User: A lone tryptophan sits among the helices of my target site, on a winged helix-turn-helix domain-containing protein from Candidatus Bathyarchaeota. The binder is an antibody Fv.

Target sequence: MSLQEYLKEKLWPILVKTVHASVMYPNHKAYTRETILQEKSDITASELANRLNMSLGEALVILHELEEERKSPA

Starting heavy and light chains: VH: EVQLVESGGGLVQPGGSLRLSCAASGFEISIYEMHWVRQATGKGLEWVSGISTSGNTWYPDSVKGRFTISRENAKNSLYLQMNSLRAGDTAVYYCARQGTVLTDAADGMDVWGQGTTVTVSS VL: DIQMTQSPSTLSASVGDRVTITCRASQSVLSYLAWYQQKPGKAPKLLIYKATSLQSGVPSRFSGSGSGTEFTLTISSLQPDDFATYYCKQDNGLITFGQGTKVEIK

Co-folded model of the target and the binder:
């Protein structure tokens, strides 16, 4: 198992679970979907984290999930 | 060196099946979106399937129900199972990796294979 | 599905010319637009991603602009290596490519 595989398989799910437990996660994700990405769809995780005062980890999870939703219309 | 190599193309009759493979080296396919894109001789590029880092799969209507994309992370390989083939499926088939928000070149297909040729003919 | 229409279909130009290729989407793709170059017998090569970001190793004479429904690829001073076919690709839903623009020597 490569280091990158270990990080994806072991650490990413832990980060996702941690982010989903955050009280603000649903509000941050909805605002990102409905407002921020509509005005700046190329926003980086660092810019999103700074704009909504969240961790880089939460921003990465939110942007990754919204990218998947955009490509899966159901 | 980052590389994608397709294989499994060939001549097949209408209604037949074929399985394409794409072997990746120099990177882990598990952290990228992976795609199949085809091109008929003298024609443009046509996207035919994708698979997300989470395993979600996508197809245009032209191939939905006939083609199945899959990957095997342990073998660092991508596959395209093609069933009920038609003359209109004749093309060179490329595999490509696409960046995500977690990588550089998000929404860009930055690595492509050389392609494998599928010919559907009576 | 989002349709992408490129113009012109074919463009004749001389070395040193400024070349502009346009891509129009049937509905907004925001900034989820990439540009590719393809030469005969070869796989496509990524030039621009996220509408305006230059891919590593691509010469700075290439630039992308636009958002929403209208996008342009510009080559500021055409070089011999730039005679090729160019494709736009949107990724705001199921991926679709433009039909291509062939840039030929005048």
């Amino acid at each position: 198992m490569s280091l990158q595989e270990y990080l994806k398989e072991k650490l990413w799910p832990i980060l996702v679970k941690t982010v989903h437990a955050s009280v603000m996660y649903p509000n941050h994700k909805a605002y990102t979907r409905e407002t921020i990405l509509q005005e700046k769809s190329d926003i980086t995780a660092s810019e999103l984290a700074n704009r909504l005062n969240m961790s880089l980890g939460e921003a990465l999870v939110i942007l990754h999930e919204l990218e998947e939703e955009r490509k899966s219309p159901a | 060196e980052v590389q994608l190599v397709e294989s499994g193309g060939g001549l097949v009759q209408p209604g037949g099946s074929l399985r394409l493979s794409c072997a990746a080296s120099g990177f882990e396919i598990s952290i990228y979106e992976m795609h199949w894109v085809r091109q008929a001789t003298g024609k443009g590029l046509e996207w035919v399937s994708g698979i997300s880092t989470s395993g979600n799969t996508w197809y245009p209507d032209s191939v939905k129900g006939r083609f199945t994309i899959s990957r095997e992370n342990a073998k660092n390989s991508l596959y395209l199972q093609m069933n009920s083939l038609r003359a209109g499926d004749t093309a060179v088939y490329y595999c490509a990796r696409q960046g995500t928000v977690l990588t550089d070149a998000a929404d860009g297909m930055d690595v492509w294979g050389q392609g494998t040729t599928v010919t559907v003919s009576s | 599905d989002i349709q992408m229409t490129q113009s012109p279909s074919t463009l004749s130009a001389s070395v040193g010319d400024r070349v502009t290729i346009t891509c129009r989407a049937s509905q907004s793709v925001l900034s989820y637009l990439a540009w590719y170059q393809q030469k005969p017998g070869k796989a496509p090569k990524l030039l621009i991603y996220k509408a305006t970001s230059l891919q590593s190793g691509v010469p700075s004479r290439f630039s992308g602009s636009g958002s929403g429904t209208e996008f342009t690829l510009t080559i500021s001073s055409l070089q011999p290596d730039d005679f090729a076919t160019y494709y736009c690709k949107q990724d705001n839903g199921l991926i679709t490519f433009g039909q291509g623009t062939k840039v030929e020597i005048k």

How do they meet?

Advisor: Every structure and binding effect here is a model's prediction, not an experimental finding. Numbering runs sequentially along each chain; I mark antibody residues heavy or light, and unmarked residues belong to the target.

That tryptophan, Trp12, forms a patch with Leu60, Leu63 and His64 that receives the CDR-H3 loop. CDR-H2 hydrogen-bonds to Glu68, acidic residues from both chains pair with Lys71, and CDR-L1 lies against Ser41.

User: Does heavy S30Y with light N92T give better affinity than the starting sequence?

Advisor: Heavy Ser30 grazes Glu5 and Lys8, and light Asn92 rests against Arg70. Predicted affinity is about equal, so the start remains the parent sequence. Heavy Tyr30 hydrogen-bonds to the Lys8 backbone and meets Glu9, while light Thr92 only skims Arg70 and Lys71. The pose shifts and loses backbone hydrogen bonds from heavy Val101 and light Ser31, perhaps cancelling the gains.

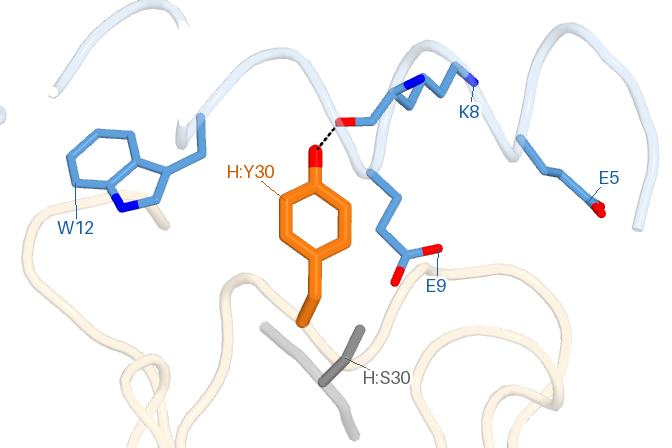
Heavy S30Y, with the old side chain gray, the new one orange, and target Glu5, Lys8, Glu9 and Trp12 blue. The close-ups each come from a single predicted structure, whose polar contacts are dashed; only those that persist from model to model count as bonds in the text.

User: How does heavy S54K with light Y32D fare?

Advisor: Heavy Ser54 hydrogen-bonds to Glu68, and light Tyr32 lies against Ser41 and Arg70. This candidate is predicted to fare far worse. No reliable pose emerges, so I can only suggest that complementary charges are poor substitutes for a fitted hydroxyl and ring.

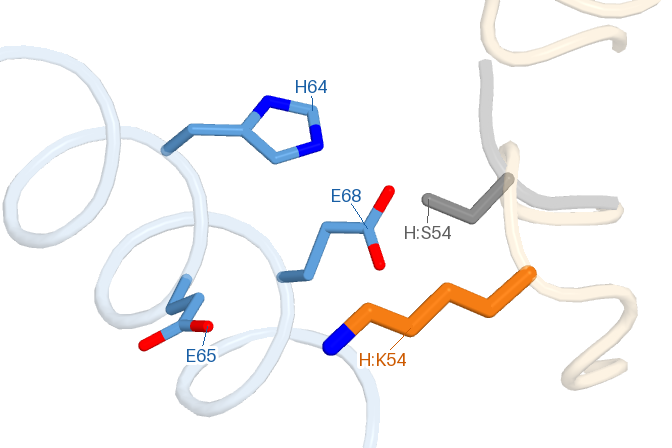
Heavy S54K beside target His64, Glu65 and Glu68.

User: Would heavy V101P/L102N disrupt binding?

Advisor: Heavy Val101 touches Leu63 and His64 and bonds through its backbone to Glu67; heavy Leu102 meets Trp12, Leu60 and His64. Yes, predicted binding suffers. The new contacts are uncertain, but proline lacks a backbone hydrogen to donate, and polar asparagine probably suits this greasy patch poorly.

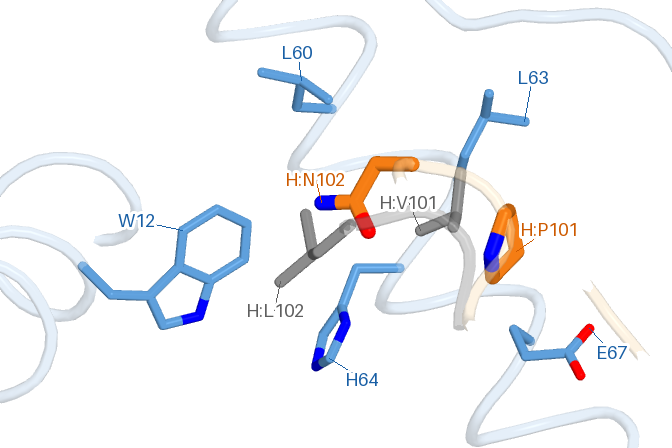
Heavy V101P/L102N with target Trp12, Leu60, Leu63, His64 and Glu67.

User: Would heavy V101F alone lose grip on the target?

Advisor: It replaces the same valine against Leu63 and His64. Yes, the modelled grip loosens. There is no dependable structure to inspect, but phenylalanine is also hydrophobic, so size or shape is the likely problem.

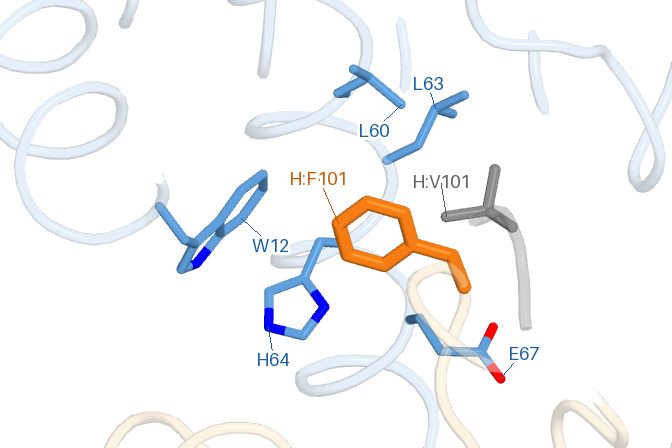
Heavy V101F among target Leu60, Leu63, His64 and Glu67.

User: Evaluate the effect of light L30I/G93L on affinity.

Advisor: Light Leu30 contacts Ser41, and light Gly93 brushes Arg70 and Lys71. Predicted affinity decreases, and the antibody's placement is unresolved. Either altered branching or the loss of a flexible glycine could disturb these loops.

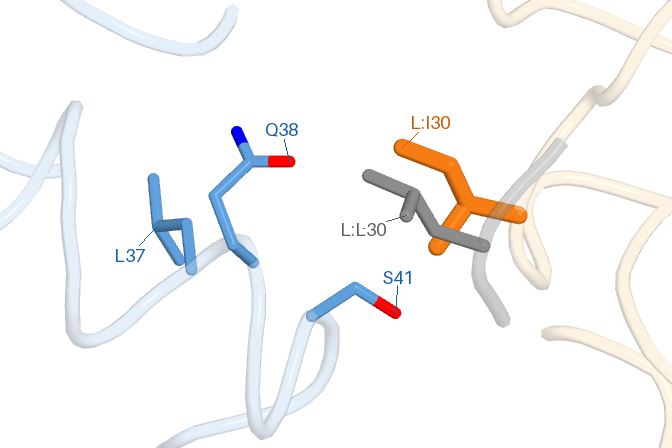
Light L30I near target Leu37, Gln38 and Ser41.

User: Suppose heavy S30V/S52T/V101I were introduced. What would happen?

Advisor: Heavy Ser30 skims Glu5 and Lys8, heavy Ser52 hydrogen-bonds to Glu68, and heavy Val101 sits against Leu63 and His64. Binding is expected to weaken. Each mutation adds a little bulk, which may crowd the interface, but without a trustworthy pose none can be singled out.

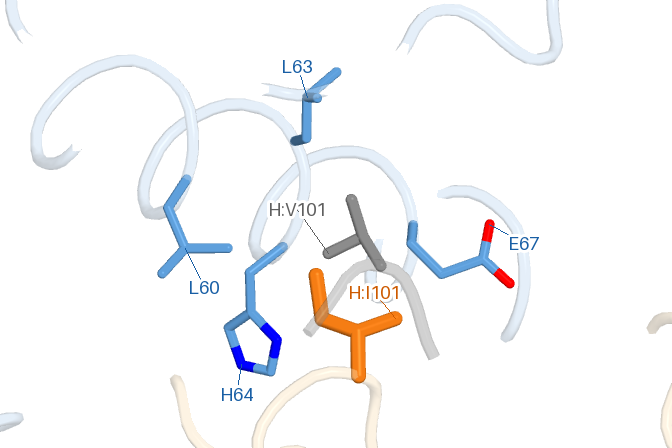
Heavy V101I with target Leu60, Leu63, His64 and Glu67.

User: Does heavy E33D give better affinity than the parent sequence?

Advisor: Heavy Glu33 lies along Lys71 and forms a salt bridge with it, close to the similarly charged Glu67. No, computed affinity is about equal, and the mutation is not kept. Heavy Asp33 retains the bridge, suggesting that charge matters more here than length.

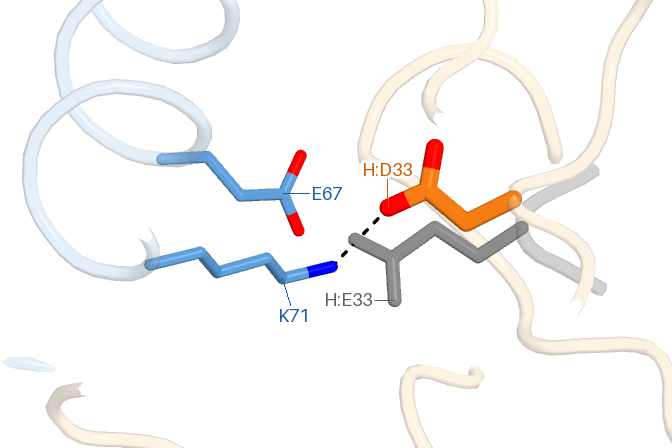
Heavy E33D beside target Glu67 and Lys71.

User: How does heavy L102F with light N92D compare?

Advisor: Heavy Leu102 covers Trp12, Leu60 and His64, while light Asn92 touches Arg70. This candidate fares better in the prediction and becomes the parent sequence. Heavy Phe102 meets Trp12 and His64, and light Asp92 makes only glancing contact with Arg70 and Lys71. An acid near those basic residues may help, though the pairing isolates neither mutation.

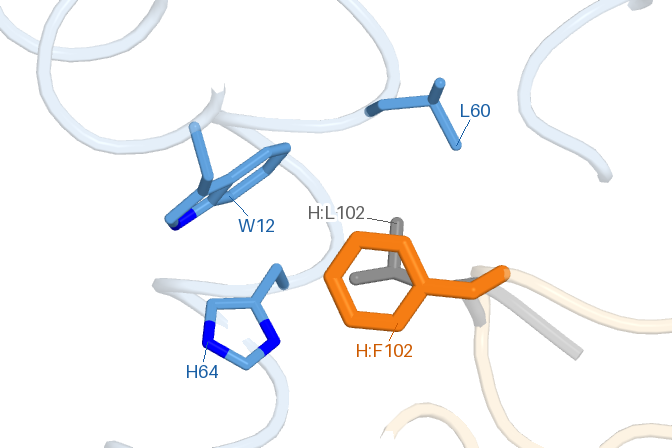
Heavy L102F with target Trp12, Leu60 and His64.

User: Would heavy T57I/W58R/Q98S disrupt binding?

Advisor: Heavy Thr57 has no lasting contact, heavy Trp58 leans on Lys71, and heavy Gln98 grazes it. No, predicted binding is enhanced, and all three join the parent sequence.

Heavy Ile57 brushes Pro73, heavy Arg58 lies against Lys71 despite their shared charge, and heavy Ser98 has no stable target partner. Hydrogen bonds appear from heavy Ser30 to Lys8 and heavy Ser52 to Glu68, while one from heavy Ser54 to Glu68 goes. The mutated residues' own contacts do not explain the gain.

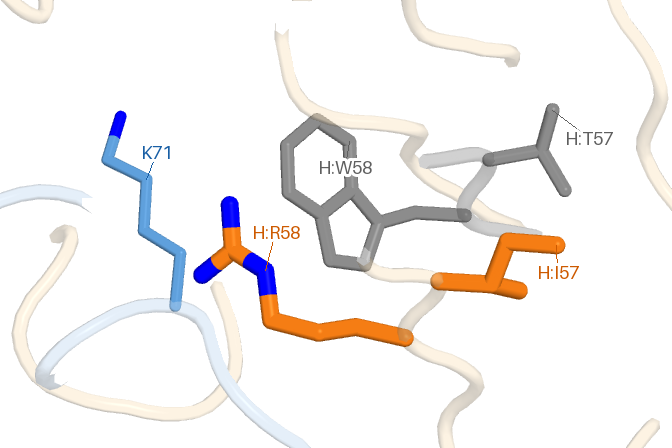
Heavy T57I/W58R near target Lys71.

User: Would heavy T100S with light S31Q lose grip?

Advisor: Heavy Thr100 just reaches Glu67, and the light Ser31 backbone hydrogen-bonds to Ser41. Yes, the predicted grip loosens sharply, leaving no credible pose. Glutamine may be too long where the loop approaches the target so closely, although the heavy mutation could contribute.

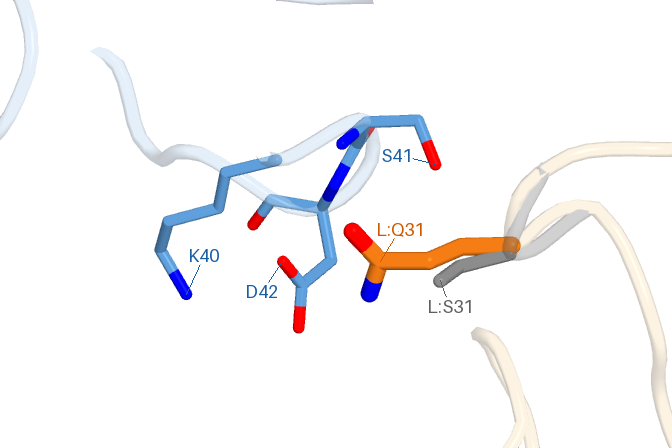
Light S31Q, overlaid on the parent sequence's pose, with target Lys40, Ser41 and Asp42.

User: What is the effect of light S31Y/Y32L on affinity?

Advisor: Light Ser31 makes that backbone bond, and light Tyr32 spans Ser41 and Arg70. Computed affinity decreases greatly. Light Tyr31 keeps the bond, but light Leu32 reaches only Arg70, and several heavy-chain contacts disappear. Losing the ring that joins two parts of the site may unsettle the whole interface.

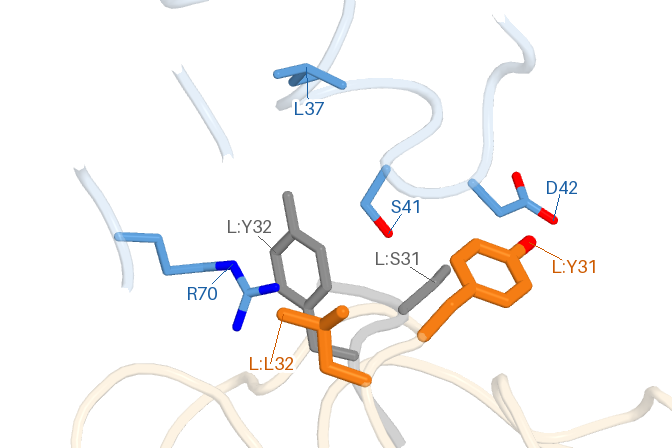
Light S31Y/Y32L with target Leu37, Ser41, Asp42 and Arg70.

User: What would happen with heavy S30N/S54N/T100N?

Advisor: In the current parent sequence, heavy Ser30 bonds through its backbone to Lys8, heavy Ser54 bonds to His64 and through its backbone to Glu68, and heavy Thr100 skims Glu67. Binding is expected to weaken. Heavy Asn30 bonds to Glu9 instead, heavy Asn54 keeps the His64 bond but merely touches Glu68, and heavy Asn100 stays peripheral. The lost backbone bonds may account for the decline.

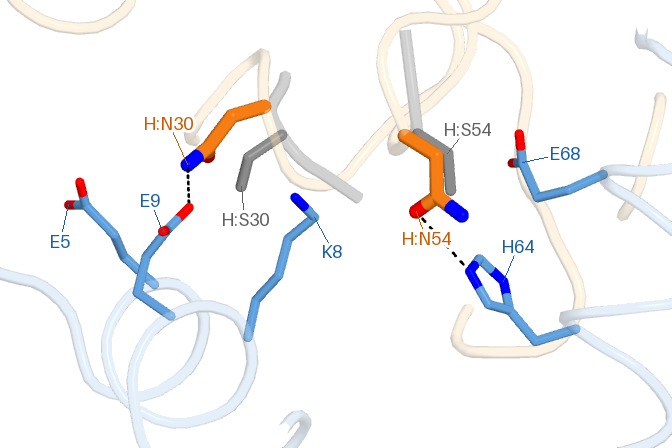
Heavy S30N/S54N with target Lys8, Glu9, His64 and Glu68.

User: Does heavy S54N/V101F with light Y32I give better affinity?

Advisor: Heavy Ser54 engages His64 and Glu68, heavy Val101 nestles among Leu60, Leu63, His64 and Glu67, and light Tyr32 contacts Ser41 and Arg70. No, predicted affinity is far poorer, with no settled arrangement. Heavy V101F is unfavorable alone in the starting sequence, and removing the light-chain ring plausibly compounds that.

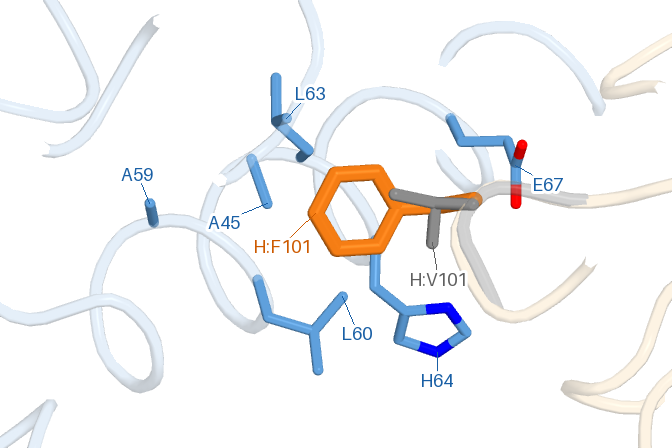
Heavy V101F, overlaid on the parent sequence's pose, with target Leu60, Leu63, His64 and Glu67.

User: How does light L30Y/S31N fare?

Advisor: Both original residues meet Ser41, light Leu30 by close contact and light Ser31 by a backbone hydrogen bond. The candidate is predicted to fare much worse. Its contacts cannot be assigned, but larger side chains may keep this loop from seating.

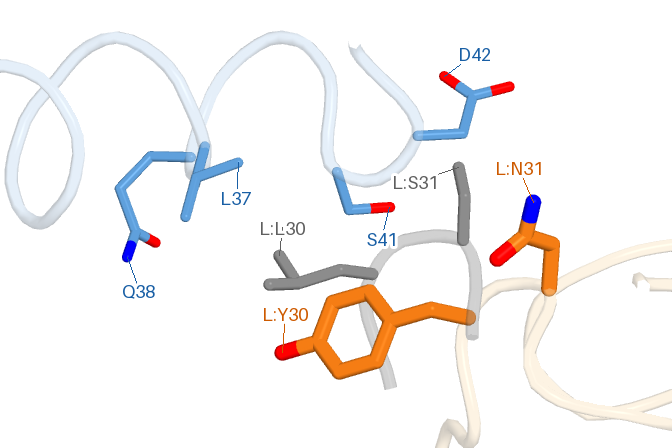
Light L30Y/S31N near target Leu37, Gln38, Ser41 and Asp42.

User: Would heavy T53W/D107L with light D92K disrupt binding?

Advisor: Heavy Thr53 hydrogen-bonds to Lys8 and Glu68, heavy Asp107 forms salt bridges with Arg70 and Lys71, and light Asp92 grazes Arg70. Yes, modelled binding is impaired. Heavy Trp53 contacts Lys8 and Trp12 and bonds to His64 and Glu68, but heavy Leu107 loses the bridges, and light Lys92 stays marginal. Removing negative charge near the basic pair probably outweighs the tryptophan's added contacts.

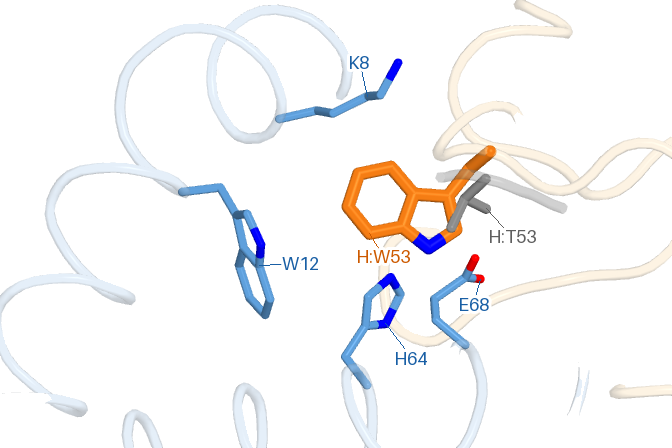
Heavy T53W among target Lys8, Trp12, His64 and Glu68.

User: Would heavy E33N with light D92Y/G93E lose grip?

Advisor: Heavy Glu33 pairs with Lys71, while light Asp92 and light Gly93 brush Arg70. Yes, the predicted grip loosens. Heavy Asn33 only skims Glu68 and Lys71, light Tyr92 rests on Arg70 with a backbone bond, and light Glu93 hardly engages it. The new contacts apparently fail to replace the salt bridge.

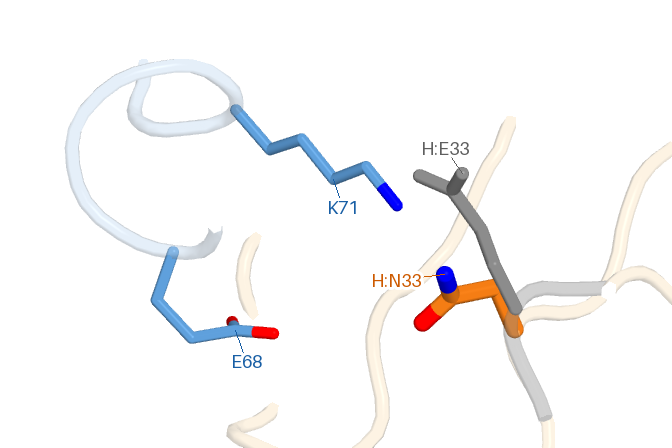
Heavy E33N beside target Glu68 and Lys71.

User: Evaluate heavy D107A with light L30F.

Advisor: Heavy Asp107 bridges to Arg70 and Lys71, and light Leu30 touches Ser41. Computed affinity decreases. Light Phe30 reaches Gln38 as well as Ser41, but heavy Ala107 makes no persistent contact. Lost charge pairing is again a likely cause, though it is not isolated.

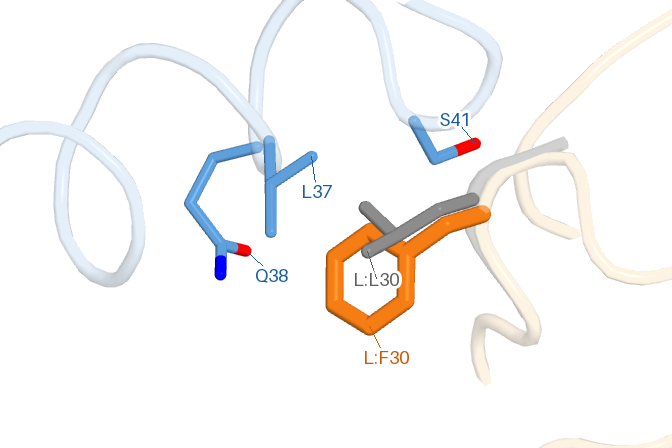
Light L30F near target Leu37, Gln38 and Ser41.

User: Suppose heavy F102L were introduced. What would happen to binding?

Advisor: Heavy Phe102 now lies against Trp12, Leu60 and His64. Binding is predicted to improve, so this return to leucine enters the parent sequence. Heavy Leu102 touches the same residues. Elsewhere, heavy Glu28 gains hydrogen bonds to Ser2 and Gln4 and heavy Ile31 meets Lys8, while heavy Ser54 and light Lys50 lose bonds.

The smaller side chain may let the antibody settle more comfortably. This also hints that light N92D drives the gain in its pairing with heavy L102F, although the surrounding sequence differs.

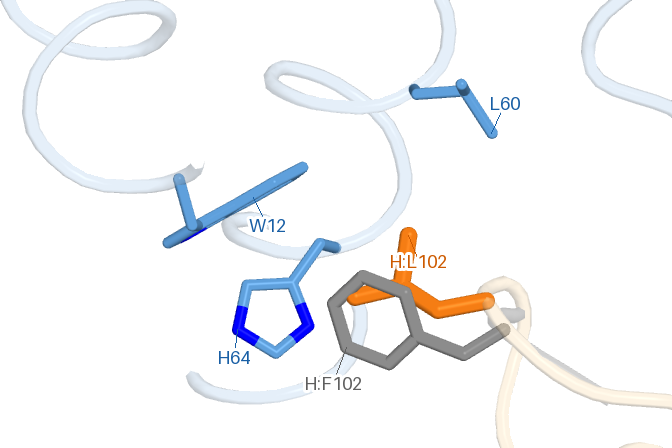
Heavy F102L with target Trp12, Leu60 and His64.

User: Which candidate is best overall?

Advisor: This latest one, which carries heavy T57I/W58R/Q98S and light N92D. Its predicted binding is far better than the start's, with moderate confidence in the modelled interface.

Its sequence: VH: EVQLVESGGGLVQPGGSLRLSCAASGFEISIYEMHWVRQATGKGLEWVSGISTSGNIRYPDSVKGRFTISRENAKNSLYLQMNSLRAGDTAVYYCARSGTVLTDAADGMDVWGQGTTVTVSS VL: DIQMTQSPSTLSASVGDRVTITCRASQSVLSYLAWYQQKPGKAPKLLIYKATSLQSGVPSRFSGSGSGTEFTLTISSLQPDDFATYYCKQDDGLITFGQGTKVEIK

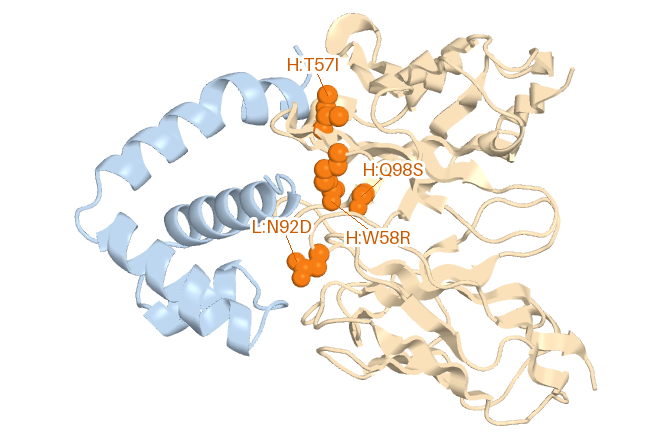
The whole final complex, with the target pale blue, the binder pale orange and side chains that differ from the start as orange spheres.

User: What does this target want from a binder?

Advisor: The predictions favor compact aliphatic side chains on the patch around Trp12, Leu60, Leu63 and His64. Heavy Val101 and heavy Leu102 each outperform phenylalanine in single mutations, which is the clearest evidence here.

They also favor acids facing Arg70 and Lys71: heavy Asp107, light Asp91, and glutamate or aspartate at heavy position 33, perhaps helped by light Asp92. Small polar residues, heavy Ser52, heavy Thr53, heavy Ser54 and heavy Asn56, supply hydrogen bonds to Glu68. Around Ser41, the preference is for light Leu30, a small light Ser31 and an aromatic light Tyr32. Every candidate altering either of the last two fares far worse, though always with other mutations present.

The predictions argue against crowding that light-chain loop, enlarging the hydrophobic tip of CDR-H3, or trading salt bridges for extra aromatic contact.